Minibinder edits against a Rahnella DUF5405 family protein

The target was a DUF5405 family protein from Rahnella.

Target sequence: MRIEIDNKWVITSDKFQFILQEKGIAKSGKNEGEEVLKNASFHSKMDSLLRSLIMKEVRDSDVTSLREMDAKIDRVCMEISKTFTHLTAEQLSAEDA

Starting binder sequence: MRTLREVVREVVSDRPSDEEKLEILATYASELSNPNNKANALIHAGLAQVLIGRIRERMRITGKLSESVERMFRRLERQLAKQVLQ

The predicted pose of the binder on its target:
């Protein structure tokens, strides 16, 4: 499983857990300028992974009130849904013979 | 039959009451019982669980989290967990 959200977040899995990583660009070395995955976090449940993603987005934002934090959370949920809705449509089409 | 995007749009808006949002999510959870793509169903159920948790917390803060509502939340969480773990 590999799913990307907003060209920033990558969700993968192994047989035991879900893995959330952030896209970055290698800043030095022979891989300089290439995409790297960083800041891996591990979750047994998808809702835990998505909560972590949302909180990282809130933490990186400039929200100054609980009302602004709630609004930011809602916007992140909308962005997640938009990404998966798009992927779902492509996957359904690919299953037709 | 609503897409995940349509469900989230309704749930994050301020038009439906928290009770109505919960009904929307419950209907969506029942529709996930027959997924054509298990990886997609996993992520759809996960986001639904996040949204249900936000509604539950809001109802707790406003004093609307009765015993019967708590039982409904536990039932929905079990239903979504089955779809993810199956």
């Amino acid at each position: 499983m590999r799913i990307e959200i907003d060209n920033k977040w990558v969700i993968t899995s192994d047989k035991f857990q879900f893995i959330l990583q952030e896209k970055g660009i290698a800043k030095s070395g022979k891989n300089e300028g290439e995409e790297v995955l960083k800041n891996a976090s591990f979750h047994s449940k998808m809702d835990s992974l998505l909560r972590s993603l949302i909180m990282k987005e809130v933490r990186d934002s400039d929200v100054t009130s609980l009302r602004e934090m709630d609004a930011k959370i809602d916007r992140v949920c909308m962005e997640i849904s938009k990404t998966f809705t798009h992927l779902t449509a492509e996957q359904l089409s690919a299953e037709d013979a | 039959m609503r897409t995940l995007r349509e469900v989230v749009r309704e749930v994050v808006s301020d038009r439906p009451s928290d009770e109505e949002k919960l009904e929307i999510l419950a209907t969506y959870a029942s529709e996930l019982s027959n997924p054509n793509n298990k990886a997609n169903a996993l992520i759809h159920a996960g986001l639904a669980q996040v949204l249900i948790g936000r509604i539950r917390e809001r109802m707790r803060i406003t004093g609307k989290l009765s015993e019967s509502v708590e039982r409904m939340f536990r039932r929905l969480e079990r239903q979504l967990a089955k779809q993810v773990l199956q």

All structures and outcomes were computed, not measured, with each effect judged by comparing predicted interfaces.

1. With the starting binder as the reference, the first mutant carried L4R, V12T, N37S and L42E. In helix 1, L4 had touched target S81 and F84, and V12 target D74 and M78. Loop residue N37 had hydrogen-bonded to target Q91, and L42 in helix 3 had met target F18. Predicted affinity fell sharply. No reliable pose emerged, possibly because charged groups replaced leucines beside aromatic rings.

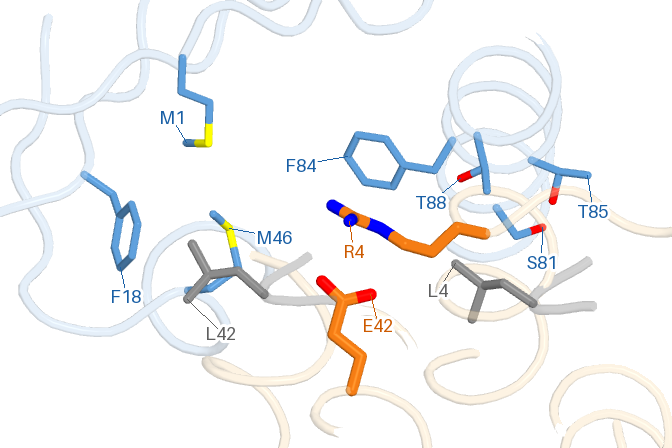
L4R and L42E near target F84 and F18, with old side chains gray, new ones orange and target residues blue. Throughout, dashed lines are the polar contacts of just the one model drawn; some don't hold up in repeat predictions, and the text doesn't count them.

2. V12R and Q49K altered the valine beside target D74 and M78 and a helix 3 glutamine that lay against target D47, with a backbone hydrogen bond to target R51. The mutant was far less likely to bind, by the model. Its placement was uncertain, suggesting that nearby aspartates were not enough to accommodate this pair of long cations.

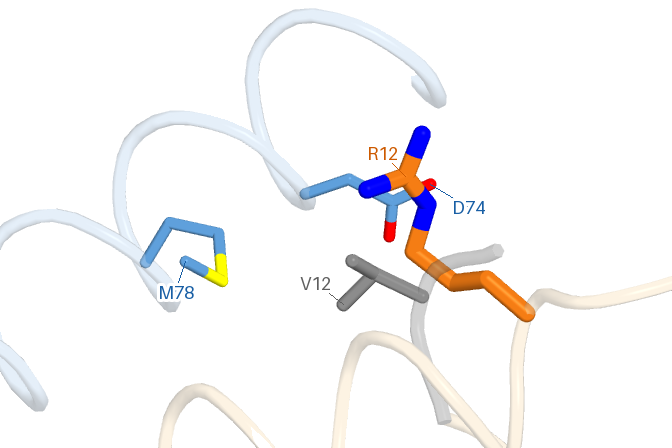
V12R beside target D74 and M78.

3. L4M was paired with L47H in helix 3. L4 had rested on target S81 and F84, and L47 on target C77, I80 and S81. The pair was computed to be strongly unfavorable. The model found no convincing complex. Burying a polar histidine in a largely hydrophobic patch may have been costly, though the methionine could also have contributed.

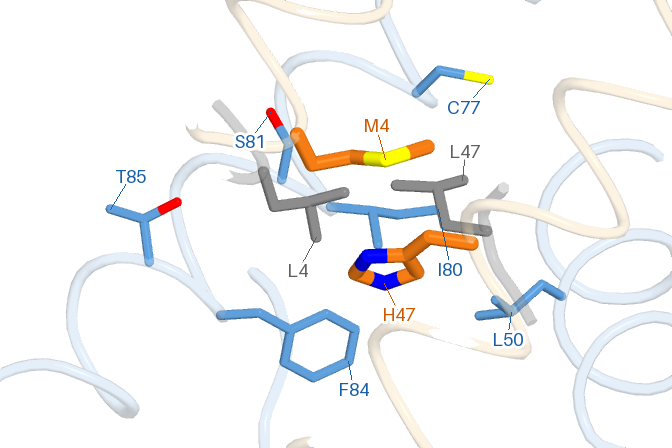
L47H and L4M near target C77, I80, S81 and F84.

4. L4Y and L51M replaced the leucine on target S81 and F84 and a helix 3 leucine on target C77. Predicted affinity dropped steeply, and no dependable pose remained. Both replacements were fairly hydrophobic, so shape perhaps mattered at one or both sites.

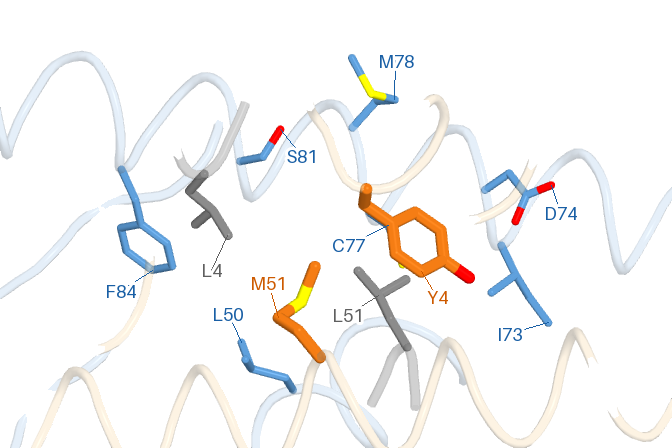
L4Y and L51M near target C77, S81 and F84.

5. S33P changed a helix 2 serine without a steady target partner, and A39L a helix 3 alanine that reached only target M1. The mutant was much more likely to bind, by the model. P33 met target L92 and S93, while L39 spread across target M1, I3, I11, T12 and F18. Added hydrophobic burial probably helped, although the edits were not separated here. Both entered the reference.

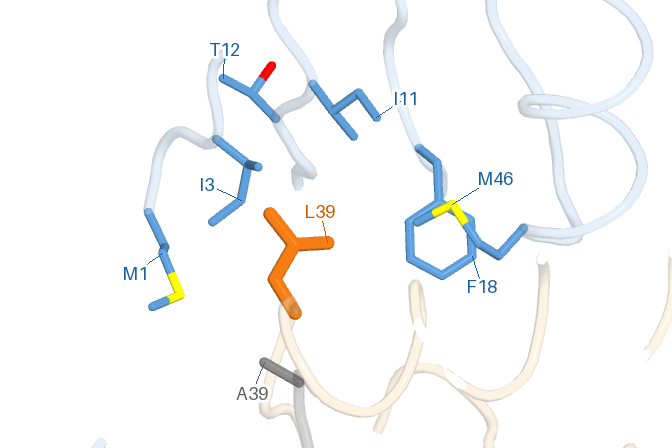
A39L among target M1, I3, I11, T12 and F18.

6. G46A and Q49L both lay in helix 3, where G46 had grazed target M46, D47 and L50, and Q49 had leaned on target D47. The combination was computed to be highly unfavorable. The binder could not be placed with confidence, leaving no contacts to explain the result.

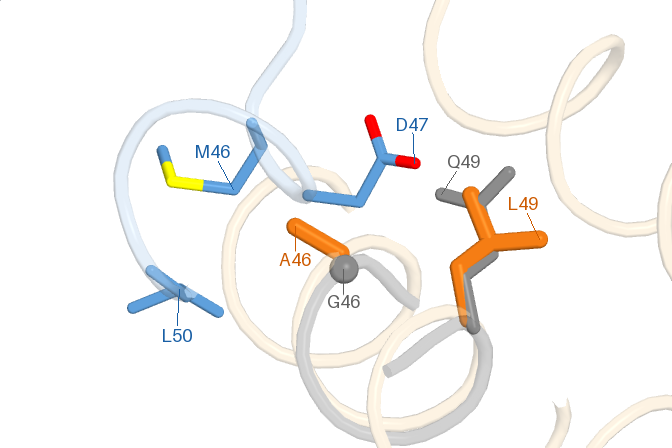
G46A and Q49L near target M46, D47 and L50.

7. N40L and I43F were made in helix 3. In the reference, N40 had hydrogen-bonded to target E95, and I43 had contacted target I3, I11, M46 and F84. Predicted affinity rose. In a shifted pose, L40 met target L87 and L92, and F43 reached target M1, I11, F18, M46, F84, L87 and L92. Binder H44 gained a hydrogen bond to the backbone of target F84. The pair plausibly filled this hydrophobic region better, and both edits were kept.

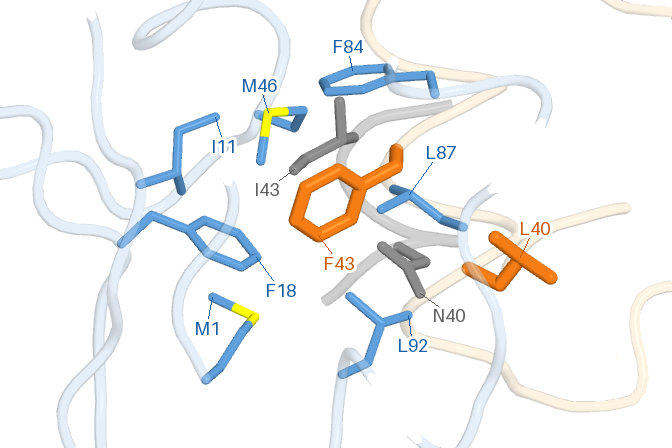
I43F and N40L among target F18, M46, F84, L87 and L92.

8. L4P and F43L replaced the leucine on target S81 and F84 and the newly installed ring in the target's hydrophobic cluster. This mutant was less likely to bind, by the model. P4 retained only target F84, and L43 touched target I3, M46 and F84. The smaller side chain probably filled the cluster less well, and proline may have disturbed helix 1.

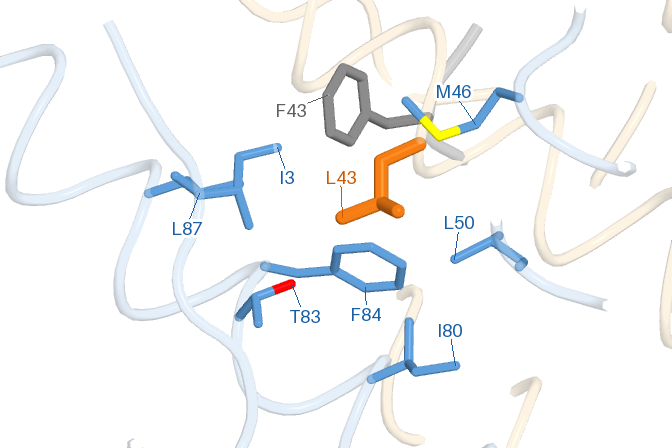
F43L near target I3, M46 and F84.

9. L22I and T27R in helix 2 accompanied G46A and A48V in helix 3. Only G46 had been in touch with the target, brushing its M46, D47 and L50. The set was computed to be favorable. A46 settled against target M46 and D47, while the other three made no steady contact. Alanine may have added packing and steadied the helix, but indirect effects of the others could not be excluded. All four joined the reference.

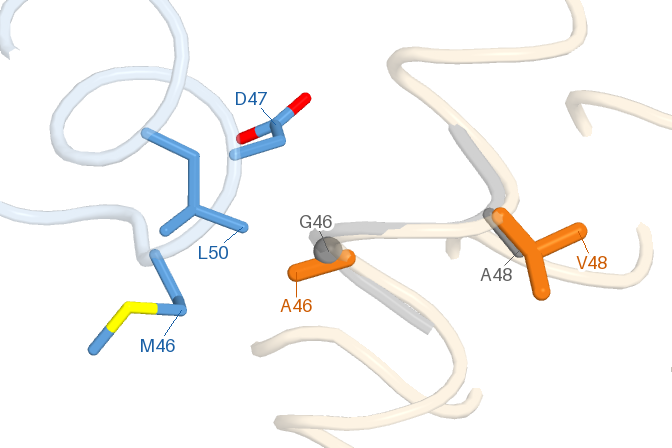
G46A and A48V with target M46, D47 and L50.

10. L40V and L42E altered helix 3 leucines that had contacted target L87 and M46, respectively. Predicted affinity fell by a wide margin. Yet V40 touched target M1, F84, L87 and Q91, and E42 target F18 and M46. A carboxylate against those nonpolar side chains likely paid a desolvation cost. Binder R5 also lost its hold on target T85.

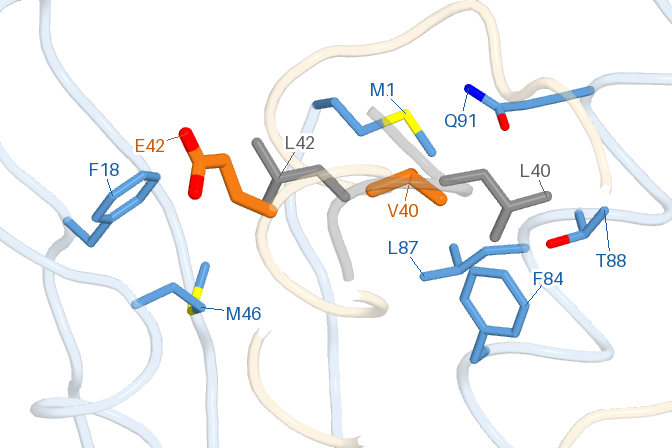
L40V and L42E near target F18, M46, F84 and L87.

11. R5H, V8Y and V12N in helix 1 were combined with V50L in helix 3. R5 had engaged target K82 and T85; V8, target C77, M78 and S81; V12, target D74 and M78; and V50, target D47 and R51. The model made binding far less likely. The pose moved: H5 hydrogen-bonded to target S81, Y8 kept target C77 and M78, N12 only skimmed target D74, and binder L50 met target L50. Poorer packing around target M78, which binder R9 also left, may have contributed.

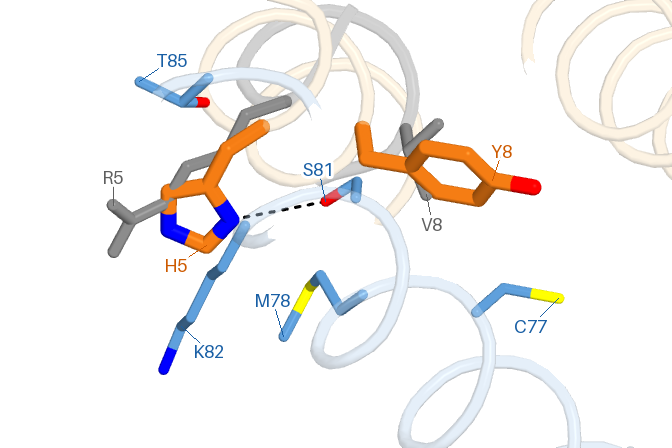
R5H and V8Y near target C77, M78, S81 and K82.

12. R5V and V8N revisited helix 1. R5 had sat near the like-charged target K82, with a backbone hydrogen bond to target T85, and V8 had covered target C77, M78 and S81. The edits were computed to be strongly unfavorable. V5 touched target S81 and K82, and N8 hydrogen-bonded to the target's S81 and C77 backbone. Those bonds and the relieved repulsion apparently did not repay the loss of nonpolar packing and of contact with target T85.

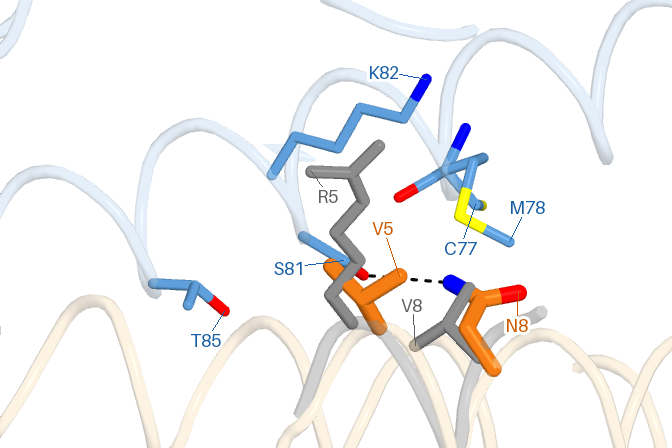
R5V and V8N near target C77, S81, K82 and T85.

13. V12K was combined with L39V, A46V and V50G in helix 3. V12 had touched target D74 and M78; L39, target L92; A46, target M46 and D47; and V50, target D47 and R51. Predicted affinity plunged, with no trustworthy pose. Possible causes included added charge at binder position 12, crowding at 46, and lost packing at 39 and 50.

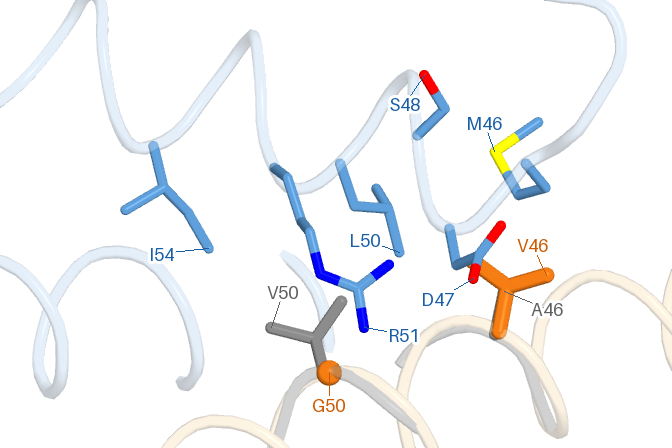
A46V and V50G near target M46, D47 and R51.

14. A46D, L47F, L51R and R54F ran along helix 3. A46 had met target M46 and D47; L47, target L50, I80 and S81; and L51, target C77. R54 had lain on target I73 and formed a salt bridge with target D74. By the model, binding became much less likely, and no clear pose survived. Placing an acid beside target D47 and removing the salt bridge were plausible, unseparated causes.

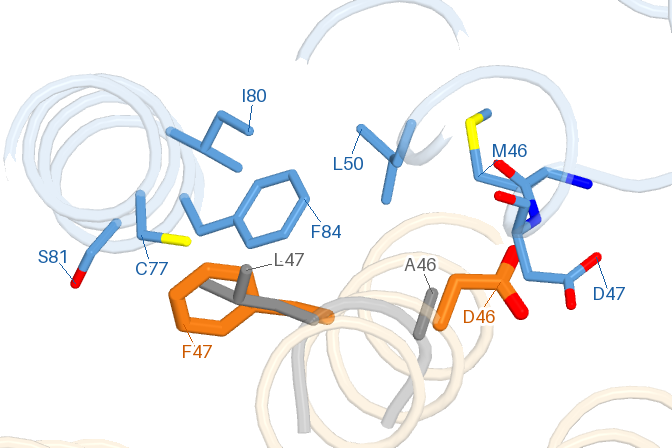
L47F and A46D near target M46, D47, L50 and I80.

15. P33S restored the starting serine, and Q49L was tried again. By then P33 had no steady target contact, and Q49 only brushed target D47 and R51. Predicted affinity rose. S33 made no steady contact, while L49 rested against target D47. Better packing or more regular helices might have helped. Both edits were kept, so the reference now held G46A and Q49L, the pair from mutant 6, suggesting that their effect depended on the surrounding sequence.

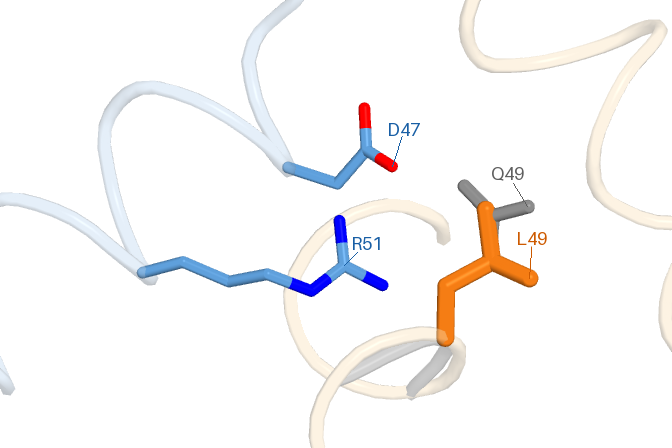
Q49L beside target D47 and R51.

16. E19R and L32T in helix 2 and E77R in helix 4 accompanied F43I. Only F43 had made steady contacts, with target M1, I3, F18, M46, F84, L87 and L92. The mutant was computed to be very unfavorable and lacked a reliable pose. Losing the ring probably hurt, but earlier designs had docked with isoleucine there, so the other edits may have disturbed the fold.

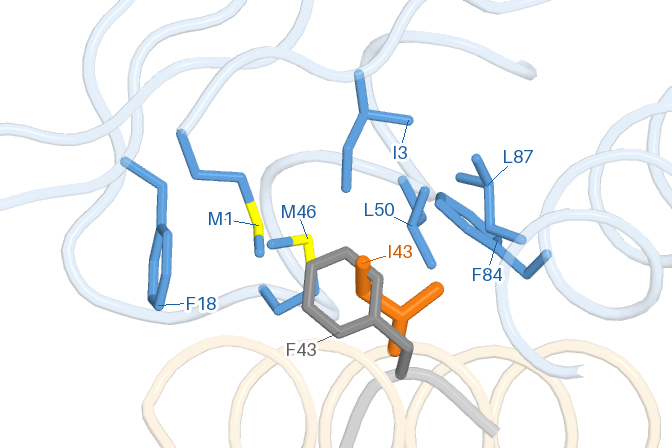
F43I among target M1, I3, F18, M46, F84 and L87.

Mutant 15 was the best design overall, with a confidently modelled interface and a predicted affinity far above that of the start. It carried L22I, T27R, A39L, N40L, I43F, G46A, A48V and Q49L.

Final binder sequence: MRTLREVVREVVSDRPSDEEKIEILARYASELSNPNNKLLALFHAALVLVLIGRIRERMRITGKLSESVERMFRRLERQLAKQVLQ

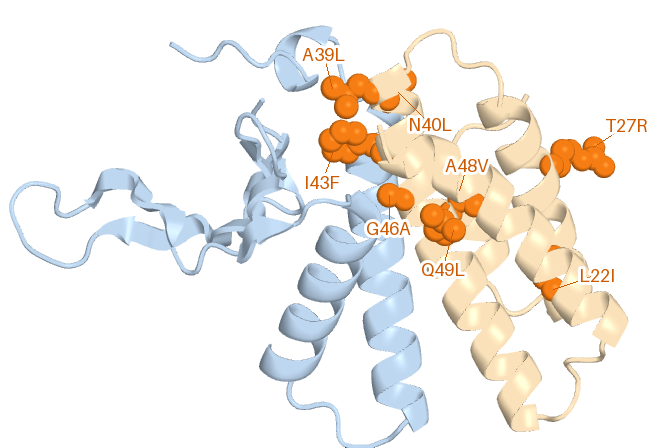
The final complex, with the target pale blue, the binder pale orange and side chains that differ from the start as orange spheres.

The predictions favored a broad hydrophobic face on binder helix 3. Its center was an aromatic F43 among target F18, M46, F84 and L87, flanked by binder leucines at 39, 40 and 42. Further along, they favored a small alanine at 46 and aliphatic side chains at 47, 49, 50 and 51, while the retained R54 formed salt bridges with target D70 and D74. On helix 1, they favored keeping L4, V8 and V12 against the target helix from D74 to F84, with R5 reaching target T85. Mutants that put charged or polar groups on these nonpolar positions, replaced L4 or shrank F43 were all disfavored. Because edits always came in groups, these preferences for individual positions remained inferences.